# Swaps in a nanobody against a DUF3052 family protein

The target, a DUF3052 family protein from Actinomycetes: MVVQELGWDDDVDDDVRAAIEEQIGADLVDEESDEIVDVVLLWWREEDGDLVDALISAIGPLADNGVVWVCSPKTGRDGHVEPSEIAEAAPTVGLSQTSNVAVGEQWAGARLVAPKTVKSKR

The starting nanobody, numbered sequentially along its chain: QVQLVESGGGLVQAGGSLRLSCAASGRTSGTNYVGWFRQAPGKERESVAAIVIKLDAIHYADSVKGRFTISRDNSKNTVYLQMNSLKPEDTAVYYCAAVDIYNVPPRKPDYYWGQGTQVTVSS

Backbone model:
């Protein structure tokens, strides 16, 4: 499993990063990697710009059936992103949110996937 | 590395229709996103409609849903915007834009822009 990390800054949760690396048995790849990835881990704050733009960038290296995790500061923290903003941005690029979970104590994670409606009647 | 040329703009009366074309040339194999944007005088450029090619997904701005249709002709590397039931508020310069996946910065893609085509809707 290859996991790419986008949006790293000194506010990220180092324990979460270490746990992911232990789980996959490898370092996270950075934004300069050319690899096809199974997961994009995006650390995203309200001041980081346009989330739709970030998602367009994230799906480029994503493997088939890959997942984008958007990790944003929890309510009350600087840079907090309303869950509705993530839920509204995902469909504009063709992704669906499947879950929203705590990521450590200070982040919320939204799991975004391509819906399996490609085989629907046309 | 992708060049985009819009065509199909013009003057039309309210209630009329126009079909815009965005023809792509150069290295088109890496294109993942094609969108239509518009900018009216004194206003900021706004998104109108988009196709995300990798995910086969289409999105429309609320102001144009039900009136505009985006489509793609794979054999011609061309994206269309069919604009029906046009209103004076649709008057703007229309631009197509594409994102190439070969050198995409995190969090903000490098858009390739066409030169734009004027659409004017008279009342």
């Amino acid at each position: 499993m290859v996991v790419q990390e986008l949006g790293w800054d000194d506010d990220v949760d180092d324990d979460v990063r270490a746990a992911i690396e232990e789980q996959i048995g490898a370092d996270l790849v950075d934004e300069e990697s050319d690899e096809i990835v199974d997961v994009v881990l995006l650390w995203w704050r309200e001041e980081d710009g346009d989330l739709v733009d970030a998602l367009i960038s994230a799906i480029g290296p994503l493997a088939d059936n890959g997942v984008v995790w958007v990790c944003s500061p929890k309510t009350g923290r600087d840079g907090h992103v309303e869950p509705s903003e993530i839920a509204e941005a995902a469909p504009t690029v063709g992704l669906s949110q499947t879950s929203n979970v705590a990521v450590g104590e200070q982040w919320a994670g939204a799991r975004l996937v391509a819906p399996k409606t490609v085989k629907s009647k046309r | 590395q992708v060049q985009l040329v819009e065509s199909g703009g013009g003057l039309v009366q309210a209630g009329g229709s126009l079909r815009l074309s965005c023809a792509a040339s150069g290295r088109t194999s890496g294109t993942n996103y094609v969108g239509w944007f518009r900018q009216a005088p004194g206003k900021e450029r706004e998104s109108v409609a988009a196709i995300v090619i990798k995910l086969d997904a289409i999105h429309y701005a609320d102001s144009v849903k039900g009136r505009f249709t985006i489509s793609r002709d794979n054999s011609k590397n061309t994206v269309y915007l069919q604009m029906n039931s046009l209103k004076p508020e649709d008057t703007a310069v229309y631009y197509c834009a594409a994102v190439d996946i070969y050198n995409v910065p995190p969090r903000k893609p490098d858009y390739y822009w066409g030169q734009g085509t004027q659409v004017t809707v008279s009342s």

All structures and binding effects described here were predicted by computation, and none is an experimental finding.

## L55N/H59F/R107H

This variant combined three swaps in the binder. In CDR2, L55 had rested against target I59, G94 and L95, and H59 against target T92. In CDR3, R107 had touched target G7, L42, W44 and A54, with a backbone hydrogen bond to A54, a salt bridge to D48 and the like charge of R45 nearby.

Versus the starting design, L55N/H59F/R107H was predicted to bind far worse. No reliable pose emerged, so the blame could not be divided, though losing both a greasy contact and a salt bridge was plausibly costly.

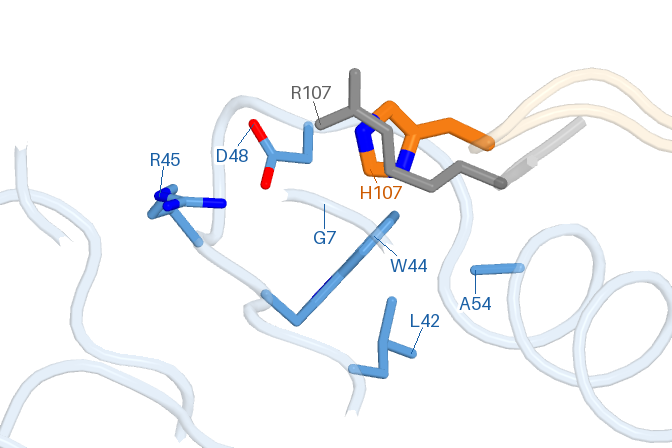
R107H near target G7, L42, W44 and D48, with the old side chain gray, the new one orange and target residues blue. These views use one predicted model apiece and draw its polar contacts as dashes; only those that persist from model to model count as bonds in the text.

## V104N

Binder V104, in CDR3, had leaned on S57 in a target helix. V104N left the nanobody a stronger predicted binder, and this variant became the current lead.

The asparagine kept that contact and added hydrogen bonds to both the side chain and the backbone of S57. An amide probably suited this small polar residue because it offered bonding partners that valine's hydrocarbon could not.

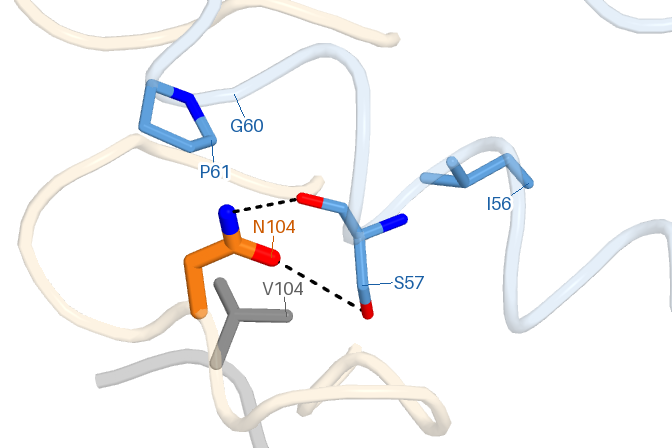
V104N beside target I56, S57, G60 and P61.

## A57I

Binder A57, in CDR2, had only grazed target G94. Following A57I, the modelled complex was far less stable than with the current lead.

The variant could not be placed with confidence. Alanine's faint contact may have marked a tight spot with no room for a larger, branched side chain.

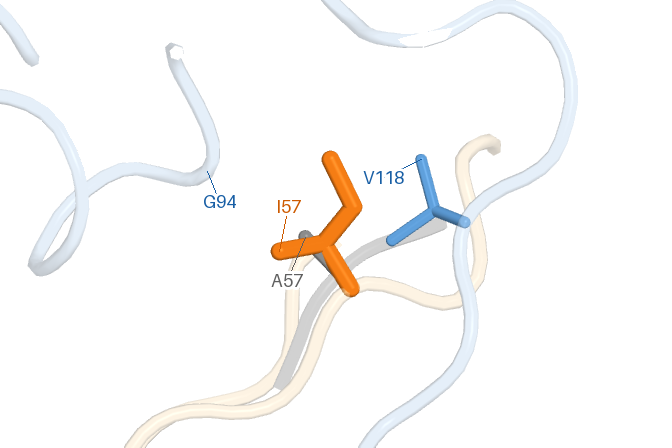
A57I laid onto the earlier design's pose, near target G94 and V118.

## R107S

In the current lead, binder R107 lay against target G7 and L42 and bonded backbone to backbone with A54, while its salt bridge now went to E31. Against the target, the R107S variant was predicted to perform far worse than the current lead.

It had no dependable pose. Serine could in principle have kept the backbone bond, so the loss pointed to arginine's reach and positive charge.

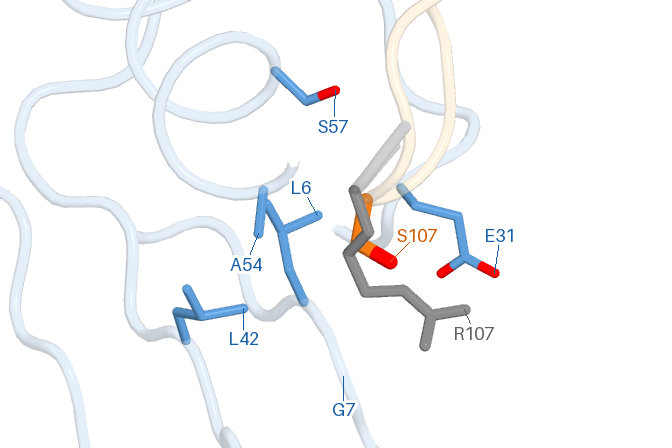
R107S among target G7, E31, L42 and A54.

## K54H/H59Q/P109R

Binder K54 had hydrogen-bonded to the backbone of target I59, G60 and L62. Binder H59 had touched target T92, and P109 had sat against target D53 and I56. Versus the current lead, K54H/H59Q/P109R was computed to bind far worse.

No trustworthy arrangement was found. Histidine may have fallen short of lysine's partners, or removing proline may have loosened CDR3, but the swaps were not separated.

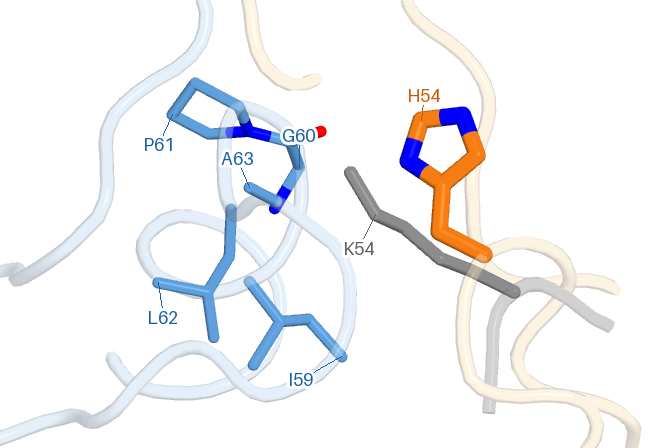
K54H beside the target stretch from I59 to A63.

## V99P/I101E/Y111L

In the binder's CDR3, V99 had contacted target I56, I101 had brushed target G60, and Y111 had hydrogen-bonded to target D53. V99P/I101E/Y111L left the nanobody a far weaker predicted binder than the current lead.

Its position on the target was uncertain, and any of the swaps could have hurt. Proline constrains the backbone, glutamate brought negative charge toward an acidic target, and leucine has no hydroxyl to offer D53.

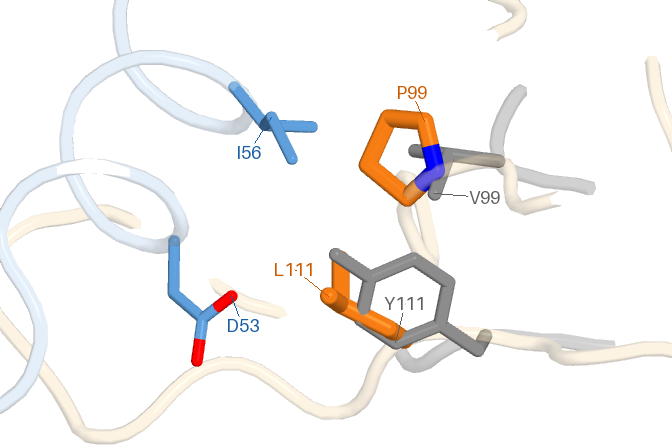
Y111L and V99P with target D53 and I56.

## N104Y

Binder N104 had held target S57 through side-chain and backbone hydrogen bonds. Following N104Y, the complex was predicted to be less stable, so asparagine stayed.

The tyrosine lay against target G60 and P61 instead, and the backbone bond from binder K108 to target S57 also disappeared. The ring's new packing apparently did not repay the polar contacts lost around that serine.

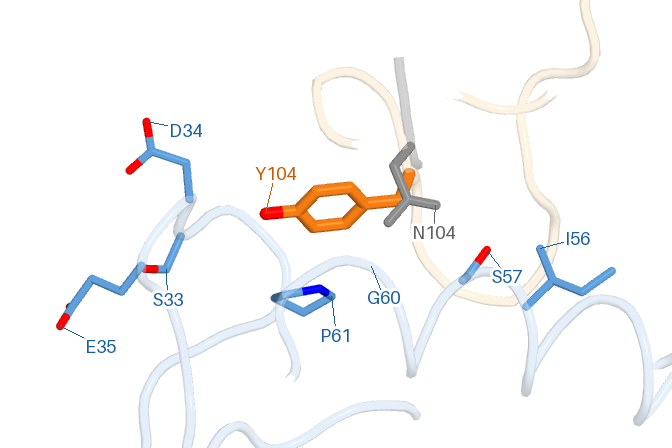
N104Y with target S57, G60 and P61.

## K54F/N104L/P106R

Binder K54 had bonded to the target backbone at I59, G60 and L62, N104 had bonded to target S57, and P106 had rested on target E31. Against the target, the K54F/N104L/P106R variant performed far worse in the modelling than the current lead.

No convincing pose resulted. Neither phenylalanine nor leucine can make side-chain hydrogen bonds, which may have mattered, although the proline swap could also have contributed.

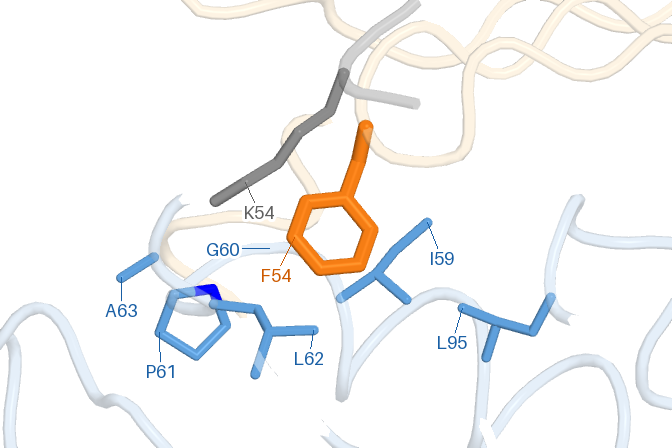
K54F laid onto the earlier design's pose, near target I59, G60, L62 and L95.

## N32F

Binder N32, in CDR1, had made only a glancing contact with target G60. Versus the current lead, N32F was predicted to bind far better, and it was carried forward alongside V104N.

The phenyl ring settled against target I56, I59 and G60. Glycine leaves a shallow opening on a helix, here flanked by isoleucines, and a broad nonpolar ring probably covered that patch much better than a small amide had.

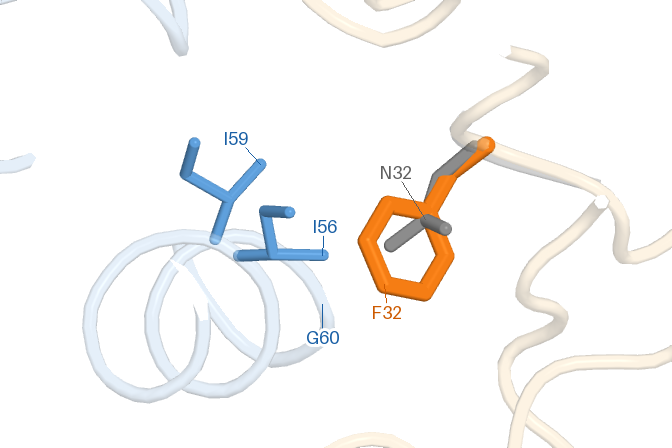
N32F beside target I56, I59 and G60.

## K54I/L55Y/I58T

In CDR2, binder K54 had touched target I59 and bonded to the backbone of I59, G60 and L62. Binder L55 had contacted target I59, G94, L95 and A114, while I58 had no persistent partner. K54I/L55Y/I58T left the nanobody a stronger predicted binder, and all three swaps entered the current lead.

Binder I54 gave up lysine's bonds but formed a backbone-to-backbone hydrogen bond with target V118. Y55 kept target I59, G94 and A114, left L95, and reached P115 and T117. T58 still had no steady contact, and binder R107 lost target G7. Closer engagement of the target's C-terminal segment likely outweighed the losses, though this variant alone could not credit any one swap.

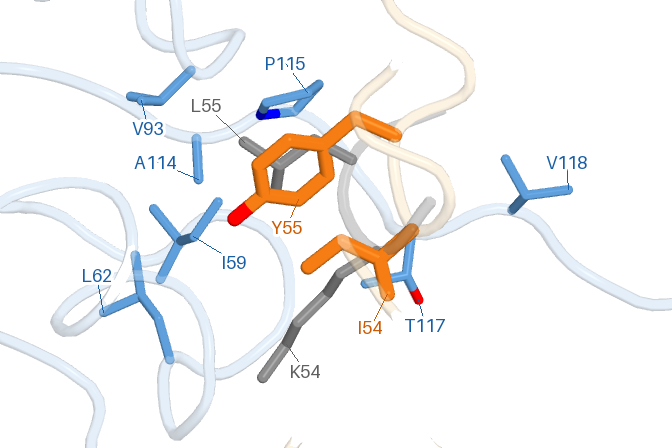
L55Y and K54I with target I59, A114, P115, T117 and V118.

## K108T

Binder K108 had used its backbone to hydrogen-bond to target S57. Following K108T, the modelled complex was about equally stable, and the current lead kept its lysine.

Threonine made the same bond, and binder R107 gained a contact with target A54. The side chain at 108 probably mattered little because the main chain supplied the interaction.

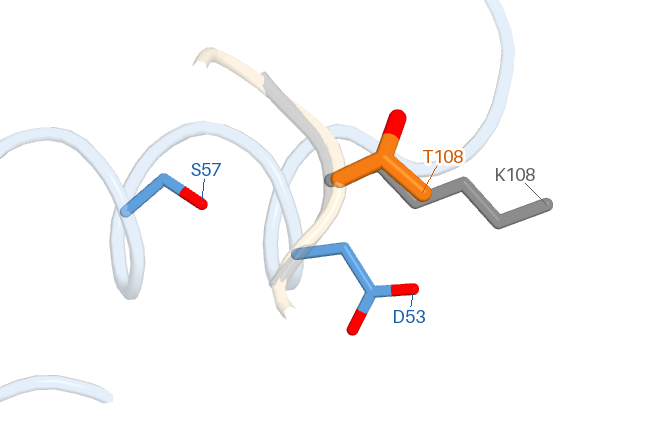
K108T near target D53 and S57.

## Y55V

Binder Y55 had spanned target I59, G94, A114, P115 and T117. Against the target, the Y55V variant was predicted to perform far worse than the current lead.

Valine retained only G94 and A114, and the backbone bond between binder I54 and target V118 vanished. Binder R107 picked up target G7, W44 and A54 without making good the loss. The short side chain seemed unable to hold the target's C-terminal segment against CDR2.

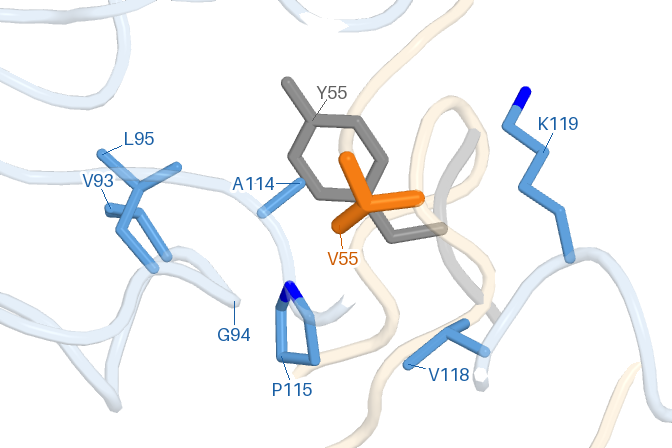
Y55V with target G94, A114, P115 and V118.

## V99Y

Binder V99, at the base of CDR3, had nestled against target I56. Versus the current lead, V99Y was computed to bind far worse.

The pose was too uncertain to read contacts from. Since binder F32, Y33 and P109 also gathered around target I56, tyrosine may simply have overcrowded the site.

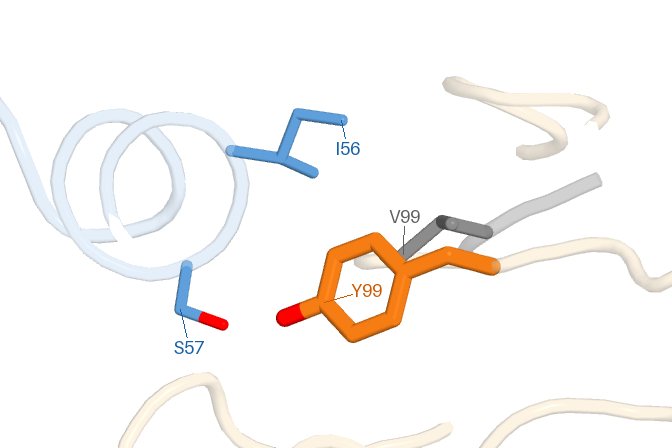
V99Y beside target I56 and S57.

## Y55L

This swap restored the starting leucine in place of binder Y55, which had touched target I59, G94, A114, P115 and T117. Y55L left the nanobody a far weaker predicted binder than the current lead.

Leucine contacted target I59, G94 and L95 but missed the C-terminal segment. The bond from binder I54 to target V118 was again lost, while binder R107 gained target G7 and A54. With I54 and T58 unchanged, this isolated the value of tyrosine in that setting, and suggested that its reach mattered beyond mere hydrophobicity.

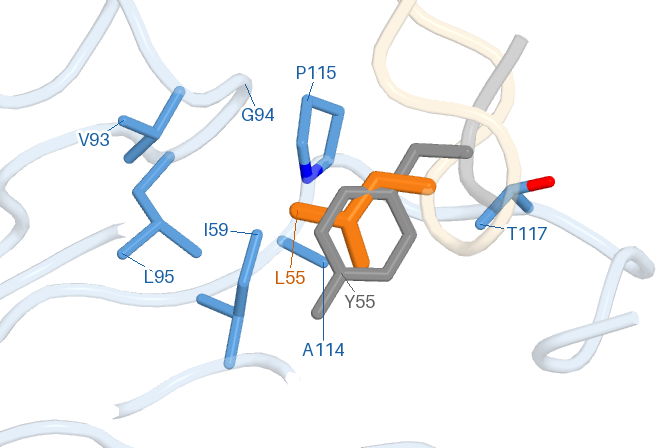
Y55L with target I59, G94, L95, A114, P115 and T117.

## F32I/N104V/P106T

Binder F32 had covered target I56, I59 and G60, N104 had bonded to target S57, and P106 had touched target E31. Following F32I/N104V/P106T, the complex was predicted to be far less stable than with the current lead.

I32 only skimmed target I56 and G60, V104 touched target S57 without hydrogen bonds, and T106 hardly reached that serine. Binder R107 lost target L6 and traded its salt bridge from E31 to D48, and binder K108 lost its bond to S57. The damage was probably shared between the nonpolar patch and the CDR3 contacts.

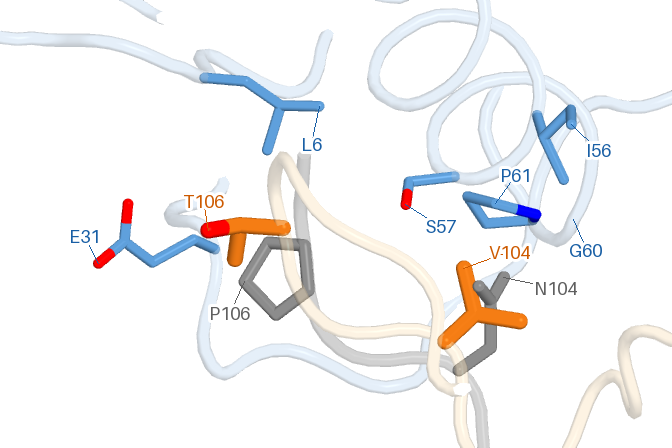
N104V and P106T with target L6, E31 and S57.

## F32V/I54N/I101T

Binder F32 had lain across target I56, I59 and G60, I54 had paired its backbone with target V118, and I101 had grazed target G60. Against the target, the F32V/I54N/I101T variant was predicted to perform far worse than the current lead.

V32 made only faint contact with target I56 and G60, N54 bonded to the backbone of target I59 in place of V118, and T101 met target I56 and S57. Binder Y55 lost target I59 and T117, and N104 lost its bond to the S57 backbone, although binder H59 and Y111 gained packing against target P91 and D53, respectively. The new contacts apparently could not replace the aromatic packing and the hold on the C-terminal segment.

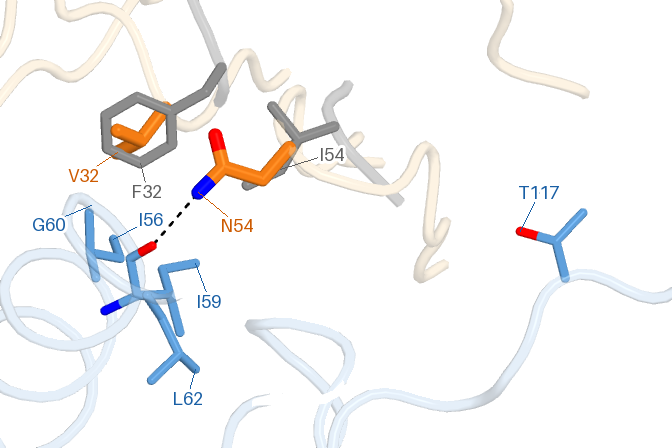
I54N and F32V with target I56, I59, G60 and T117.

## Y55G

The ring of binder Y55 had linked target I59 and G94 with A114, P115 and T117. Versus the current lead, Y55G was predicted to bind far worse.

No reliable complex was obtained. Glycine removed the side chain and may also have loosened CDR2, consistent with the need for reach suggested by valine and leucine.

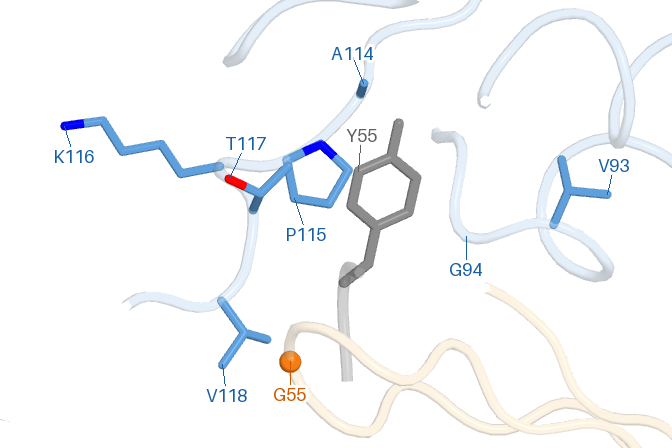
Y55G laid onto the earlier design's pose, near target G94, A114, P115 and T117.

## N32F/K54I/L55Y/I58T/V104N

The best design overall carried N32F/K54I/L55Y/I58T/V104N. It was predicted to bind far better than the starting nanobody, with a confidently modelled interface.

Its sequence: QVQLVESGGGLVQAGGSLRLSCAASGRTSGTFYVGWFRQAPGKERESVAAIVIIYDATHYADSVKGRFTISRDNSKNTVYLQMNSLKPEDTAVYYCAAVDIYNNPPRKPDYYWGQGTQVTVSS

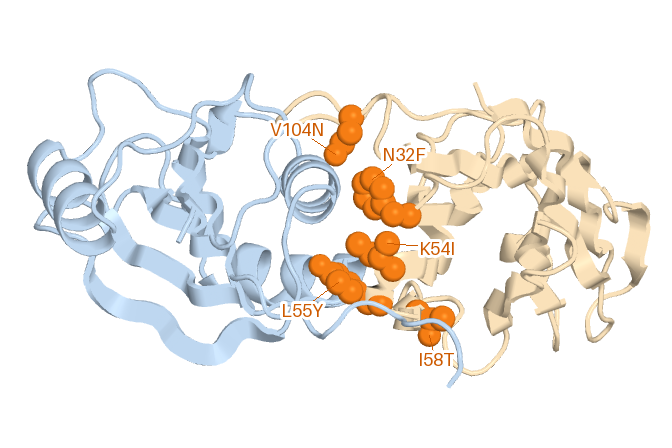
The whole final complex, with the target pale blue, the binder pale orange and side chains that differ from the start as orange spheres.

## What this target wanted from a binder

The predictions favored aromatic side chains at two binder positions: phenylalanine at 32, over target I56, I59 and G60, and tyrosine at 55, reaching target A114, P115 and T117. That tyrosine appeared to support the neighbouring backbone bond from binder 54 to target V118. In CDR3 they favored asparagine at 104 to hydrogen-bond with target S57, a compact valine at 99 against target I56, and a long, positive arginine at 107 by target L6, L42 and E31. Binder position 108, which bonded through its backbone, accepted either lysine or threonine.

The predictions disfavored smaller side chains at binder positions 55 and 107, added bulk at 57 and 99, and giving up the hydrogen bonds at 104 for packing. Small branched residues at 32 and replacement of binder P106, P109 or Y111 also looked unfavorable, though those swaps appeared only in combination.